Designing a nanobody against a BolA family regulator

How does a binder hold a surface where oily and charged side chains sit side by side? This site on a BolA family transcriptional regulator from Rhodospirillales has helical leucines flanked by glutamates and small polar residues. Covering leucine is usually favorable, but covering a polar group costs energy unless something replaces its bonds to water.

Target sequence: MTMESIGNTMGMAETIDGKLRTGLSPSNLVVVDDSHHHVGHAGHREGGESHFSVTVVSEKFAGVNRVNRQRMVHELLKDELASTIHALQIKANTPGEVLLGEVISE

Starting nanobody: QVQLVESGGGLVQAGGSLRLSCVVSGSIFGIYVVGWYRQAPGKQRELVAAISNRGKILYVDSVKGRFTISKDNAKKTVYLQMNSLKPEDTADYFCNLEIFDDDISAVWGQGTQVTVSS

Every structure and outcome here comes from prediction, and none has been measured. Numbering is sequential along each chain, not by an antibody scheme. All mutations are in the nanobody, whose three variable loops are CDR1, CDR2 and CDR3.

Initially, these loops meet the target's helical stretch from Pro95 to Leu100, while the nanobody framework reaches target Glu59 and the region from Arg21 to Ser27. Each variant is built on and compared with the working design, the best so far.

In CDR3, Phe100 rests against target Gly96, Glu97 and Leu100, while Asp103 has no regular partner. What happens with F100V and D103E?

Result: The modelled interface deteriorates sharply, with no reliable placement of the nanobody. That leaves no contacts to show which mutation matters.

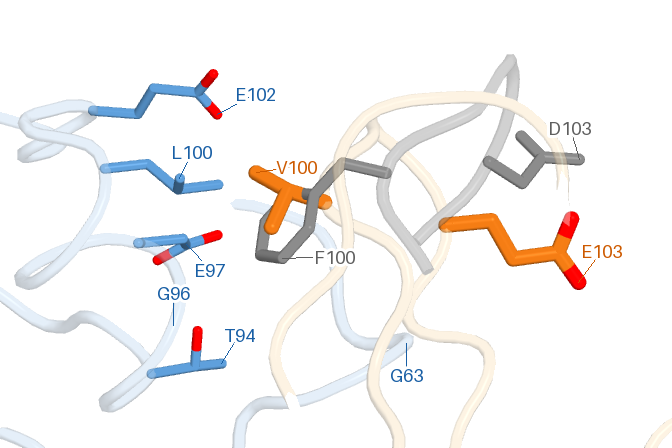
F100V and D103E overlaid on the earlier pose near target Gly96, Glu97 and Leu100, with old side chains gray, new ones orange and target residues blue. The close-ups each come from a single predicted structure, whose polar contacts are dashed; the description keeps to bonds found in a majority of the models.

Ser52 in CDR2 grazes target Leu99 and Leu100. How does S52T fare alongside F100T, which replaces the ring lying on the helix?

Result: A large predicted loss, and no dependable pose. Threonine's hydroxyl may suit the helix surface poorly, though its extra methyl at 52 could also contribute.

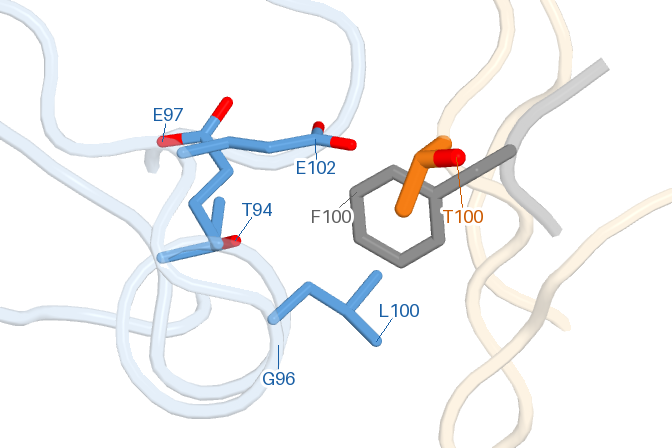
F100T overlaid on the earlier pose near target Gly96, Glu97 and Leu100.

Ile31 in CDR1 leans on target Leu100, which Ser52 only brushes. What if I31V trims one side chain while S52F enlarges the other?

Result: The calculation strongly disfavors the pair and settles on no pose. One possibility is that position 52 lacks room for a ring.

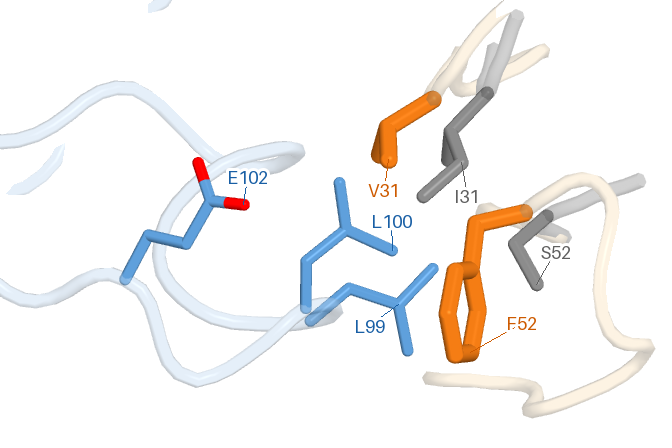
S52F and I31V overlaid on the earlier pose beside target Leu99 and Leu100.

Ile51 in CDR2 skims target Leu99, and Phe100 covers target Gly96, Glu97 and Leu100. What do the more polar I51T and F100K do?

Result: The predicted loss is large and the placement uncertain. Lysine might pair with a glutamate, but a charge on this partly oily patch may cost more than it returns.

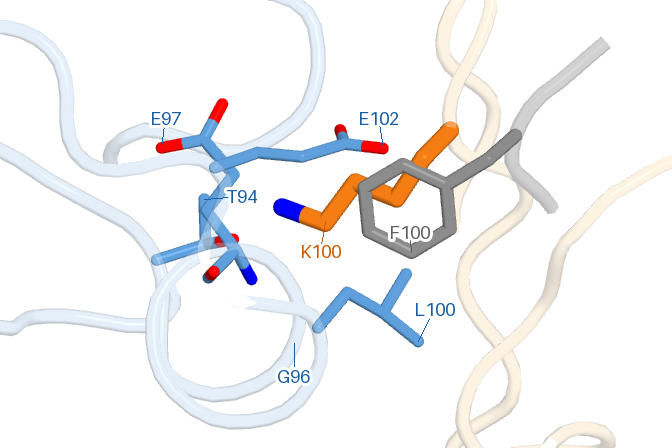
F100K overlaid on the earlier pose near target Glu97, Leu100 and Glu102.

Within CDR3, Phe100 lies on the helix, Asp103 is free, and Ile104 lightly touches target Gly63 and Glu97. How about F100I, D103G and I104N?

Result: The modelled interface deteriorates, and no trustworthy pose emerges. Glycine may loosen the loop, but the three effects cannot be separated.

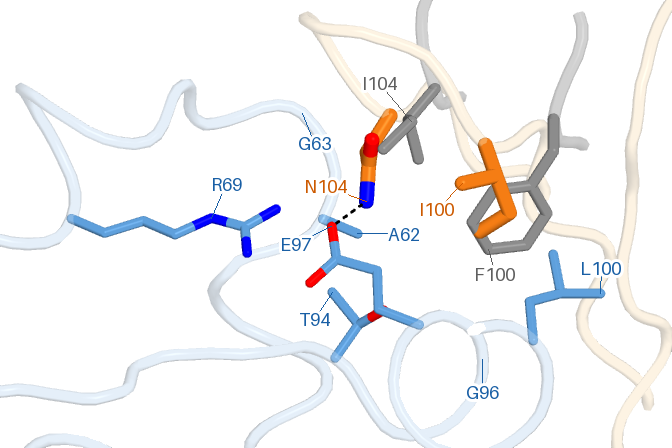
F100I and I104N with target Gly63, Gly96, Glu97 and Leu100.

Ile51 and Ser52 both sit at the fringe of target Leu99. What follows from I51H and S52M?

Result: This variant is heavily disfavored by the calculation, with no clear binding arrangement. Methionine, like threonine and phenylalanine, could crowd position 52.

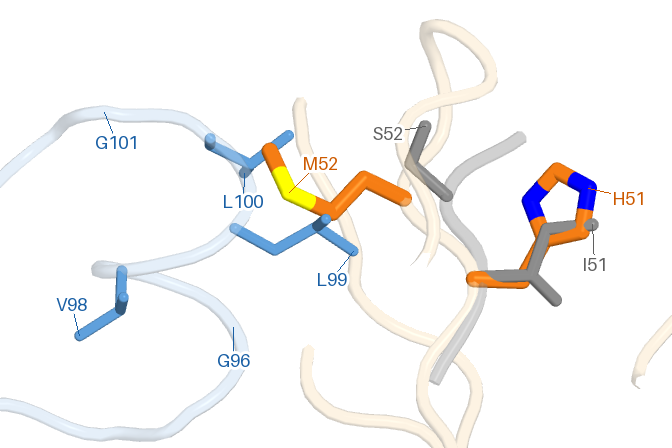
S52M and I51H overlaid on the earlier pose near target Leu99 and Leu100.

Gly30 makes no lasting contact, while its neighbor Ile31 meets target Leu100. How does CDR1 respond to G30S and I31K?

Result: A predicted loss, without a reliable pose. Replacing glycine can restrict a loop's backbone, though no contacts are available to support that explanation.

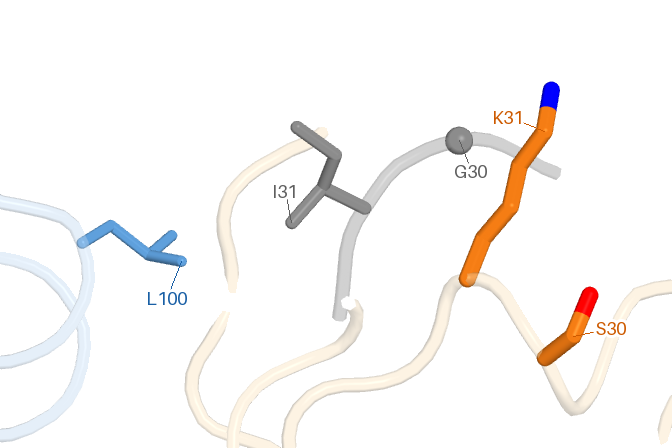
I31K and G30S overlaid on the earlier pose beside target Leu100.

Glu98 in CDR3 lies against target Thr94 and hydrogen bonds to it and to the backbone of target Gly96. What does E98Q do together with I51M, at the edge of target Leu99?

Result: The modelled interface deteriorates badly and the pose is unresolved. A carboxylate suits the exposed backbone NH groups at the start of a helix, and neutral glutamine may serve less well.

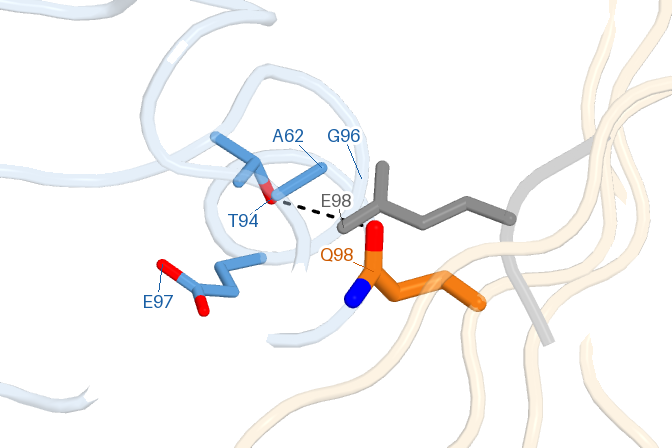
E98Q with target Thr94, Gly96 and Glu97.

Asp103 has no steady partner, and Ile104 just reaches target Gly63 and Glu97. What comes of D103E and I104T?

Result: The modelled interface improves, and both mutations enter the working design. Glu103 remains free, Thr104 brushes target Ala62 and Gly63, and nanobody Glu98 loses its bond to the target backbone. These contacts do not explain the gain, although threonine may suit this polar edge.

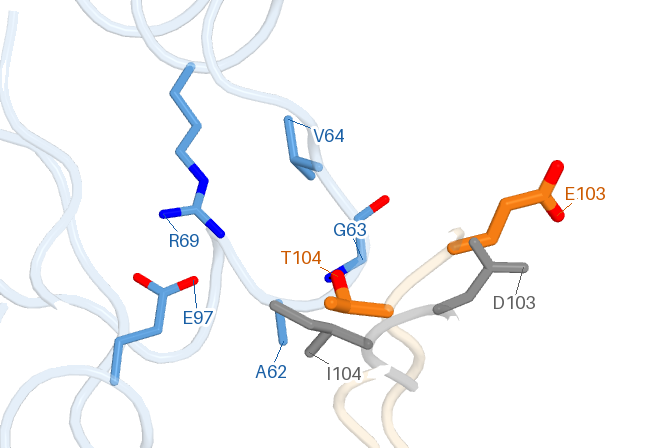
I104T and D103E near target Ala62, Gly63 and Glu97.

Tyr32 in CDR1 has no consistent contact, and Ile51 only skims target Leu99. What about Y32N with I51L?

Result: A large predicted loss, with no convincing placement. Ile51 may help support the nanobody's own fold, where even an isomer could fit differently.

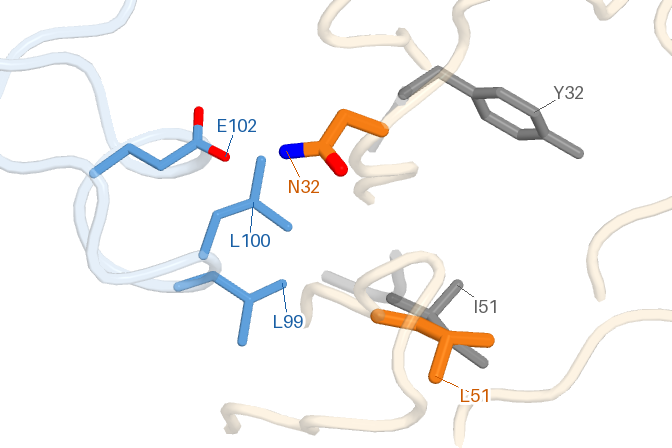
Y32N and I51L overlaid on the earlier pose near target Leu99 and Leu100.

Ile31 presses on target Leu100, Tyr32 is unengaged, and Leu58 in CDR2 grazes target Leu99. How do I31K, Y32N and L58F combine?

Result: The calculation disfavors them, and the nanobody shifts. Phe58 covers both target leucines and new contacts form at target Ala62, Gly63 and Glu97, but Lys31 and Asn32 hold nothing. Nanobody Gln44 loses its bonds to target Thr22 and Ser25, and Lys56 leaves target Leu99. Those losses may outweigh the new packing.

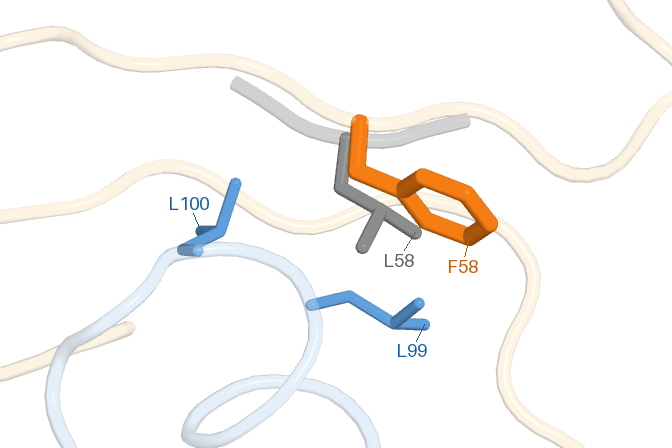
L58F beside target Leu99 and Leu100, with the old binder overlaid on the new pose.

Ile31 contacts target Leu100, Ile51 borders target Leu99, and Arg54 has no regular partner. What is the effect of I31V, I51L and R54N?

Result: The modelled interface deteriorates steeply, leaving no credible pose. Every replacement of Ile51 has accompanied a large loss, though always alongside other mutations.

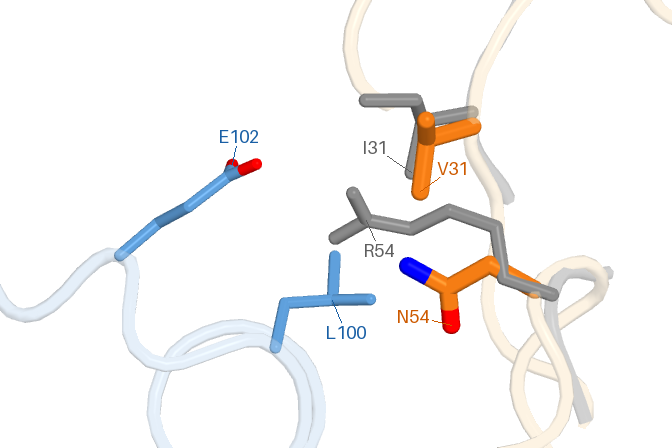
I31V and R54N overlaid on the earlier pose near target Leu100 and Glu102.

Suppose Ile31 stays while the unengaged Tyr32 and Leu58, at the rim of target Leu99, change. How do Y32N and L58F perform by themselves?

Result: The predicted loss is large and the placement unreliable. The same pair loses less with I31K, suggesting that lysine helps in this setting.

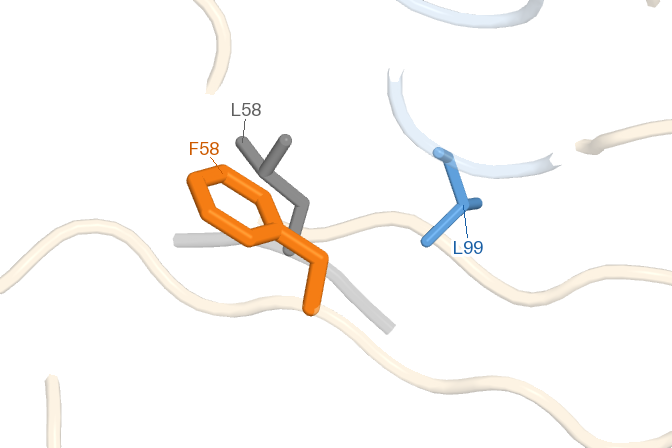
L58F beside target Leu99.

Ile31 and Phe100 both meet target Leu100, Phe100 also covers target Gly96 and Glu97, and Tyr32 stays clear. What happens with I31K, Y32N and F100V?

Result: A predicted gain, and all three join the working design. Lys31 lies against target Leu100, Asn32 brushes it, and Val100 keeps the ring's partners. Nanobody Ser52 now packs against that leucine too, and Thr104 hydrogen bonds to target Glu97. Nanobody Glu98 regains its backbone bond and escapes the like charge of target Glu97. The loops may fit more snugly together, which would explain why mutations seen in earlier losses work in this combination.

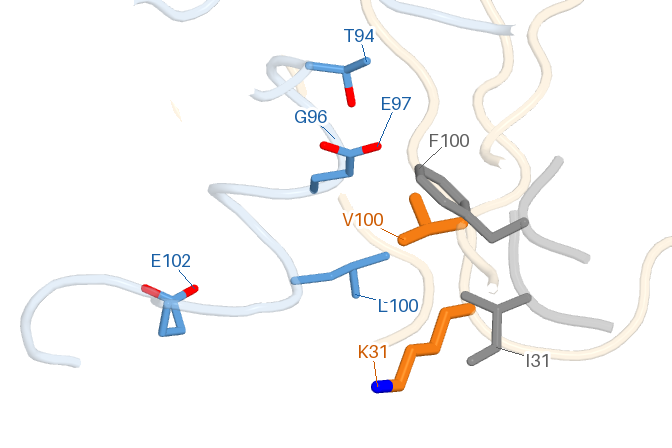
F100V and I31K with target Gly96, Glu97, Leu100 and Glu102.

Thr104 now lies against target Glu97, bonds to it, and shares a backbone hydrogen bond with target Gly63. Ile57 and Leu58 graze target Leu99. What do I57F, L58Q and T104L bring?

Result: The variant is strongly disfavored by the calculation, and the pose moves. Leu104 has no steady contact, Gln58 rests on target Leu99 and Val103, and Phe57 skims that valine. Nanobody Lys31 and Val33 lose helix contacts as packing drifts toward target Ile104. Removing threonine's hydroxyl may release an anchor, though the CDR2 mutations could also drive the shift.

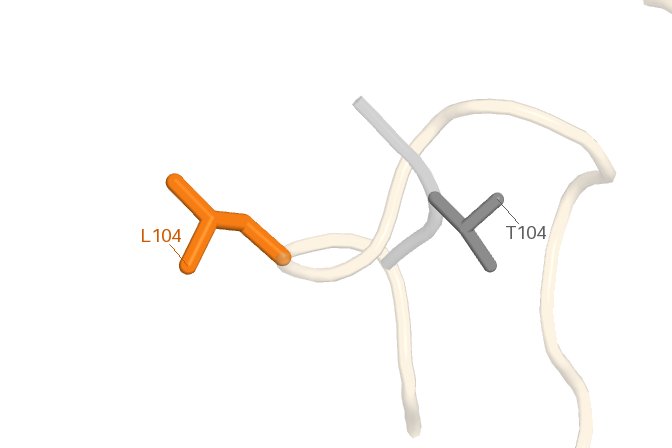
T104L, with the old binder overlaid on the new pose.

Ala50 brushes target Leu99, Lys56 lies against it, and Glu98 bonds to target Thr94 and Gly96. How do A50M, K56Y and E98S fare?

Result: A large predicted loss, with no settled pose. Serine, like glutamine, lacks the carboxylate, and it is shorter too. Added bulk in CDR2 may also interfere.

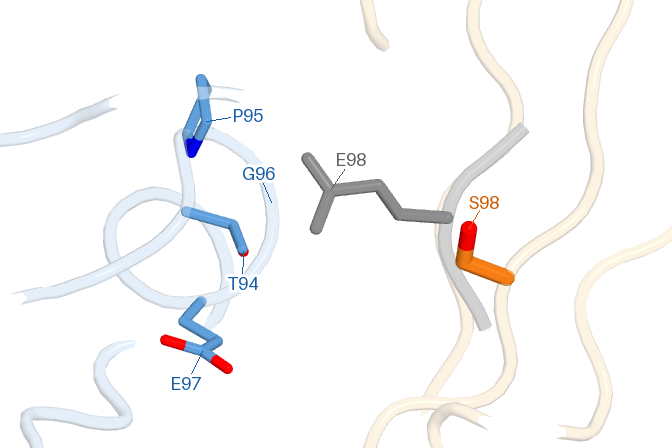
E98S with target Thr94, Pro95 and Gly96.

Phe29 in CDR1 has no lasting target contact, and Leu58 still grazes target Leu99. What follows from F29S and L58F?

Result: The modelled interface improves, and both mutations are kept. Ser29 stays free and Phe58 only skims target Leu99, so their contacts leave the gain unexplained.

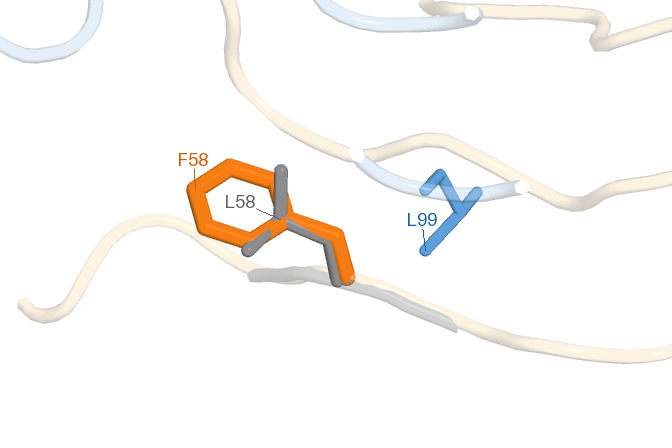
L58F next to target Leu99.

This variant is the best overall, carrying F29S, I31K, Y32N, L58F, F100V, D103E and I104T. The calculation favors it far above the start, with moderate confidence in the interface. Its model includes salt bridges from nanobody Lys31 to target Glu102 and from nanobody Arg45 to target Glu59.

Final nanobody: QVQLVESGGGLVQAGGSLRLSCVVSGSISGKNVVGWYRQAPGKQRELVAAISNRGKIFYVDSVKGRFTISKDNAKKTVYLQMNSLKPEDTADYFCNLEIVDDETSAVWGQGTQVTVSS

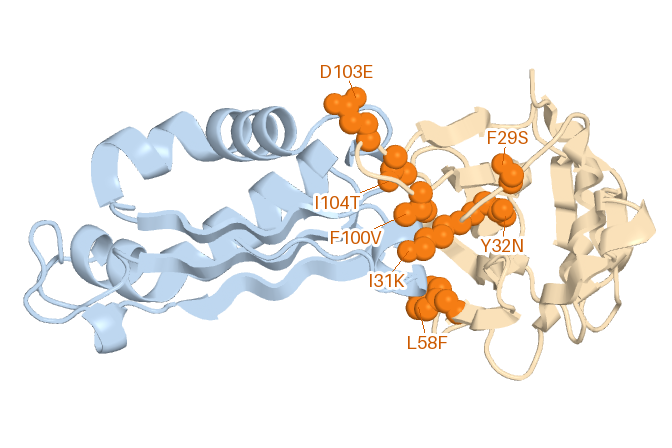
The final complex, with the target pale blue, the nanobody pale orange and side chains that differ from the start as orange spheres.

So what does this target want? The predictions favor compact side chains around its Gly96, Leu99 and Leu100, supplied by nanobody Val33, Val100 and Ser52. Lysines at 31 and 56 offer carbon chains for the leucines, and Lys31 also offers a charge for target Glu102. Polar anchors complete the fit: a carboxylate at 98 for target Thr94 and the Gly96 backbone, and a small hydroxyl side chain at 104 for target Glu97.

The favored models also keep the framework contacts: Gln44 at target Arg21, Thr22 and Ser25, Leu47 at target Ser27 and Pro95, and Tyr37, Arg45 and Trp108 around target Glu59.

The calculations argue against replacing Ile51 or Glu98, enlarging Ser52, putting threonine or lysine at 100, or shifting the pose away from its anchors. None of these substitutions is tested alone, and several others appear in both gains and losses, so judge each together with its neighbors.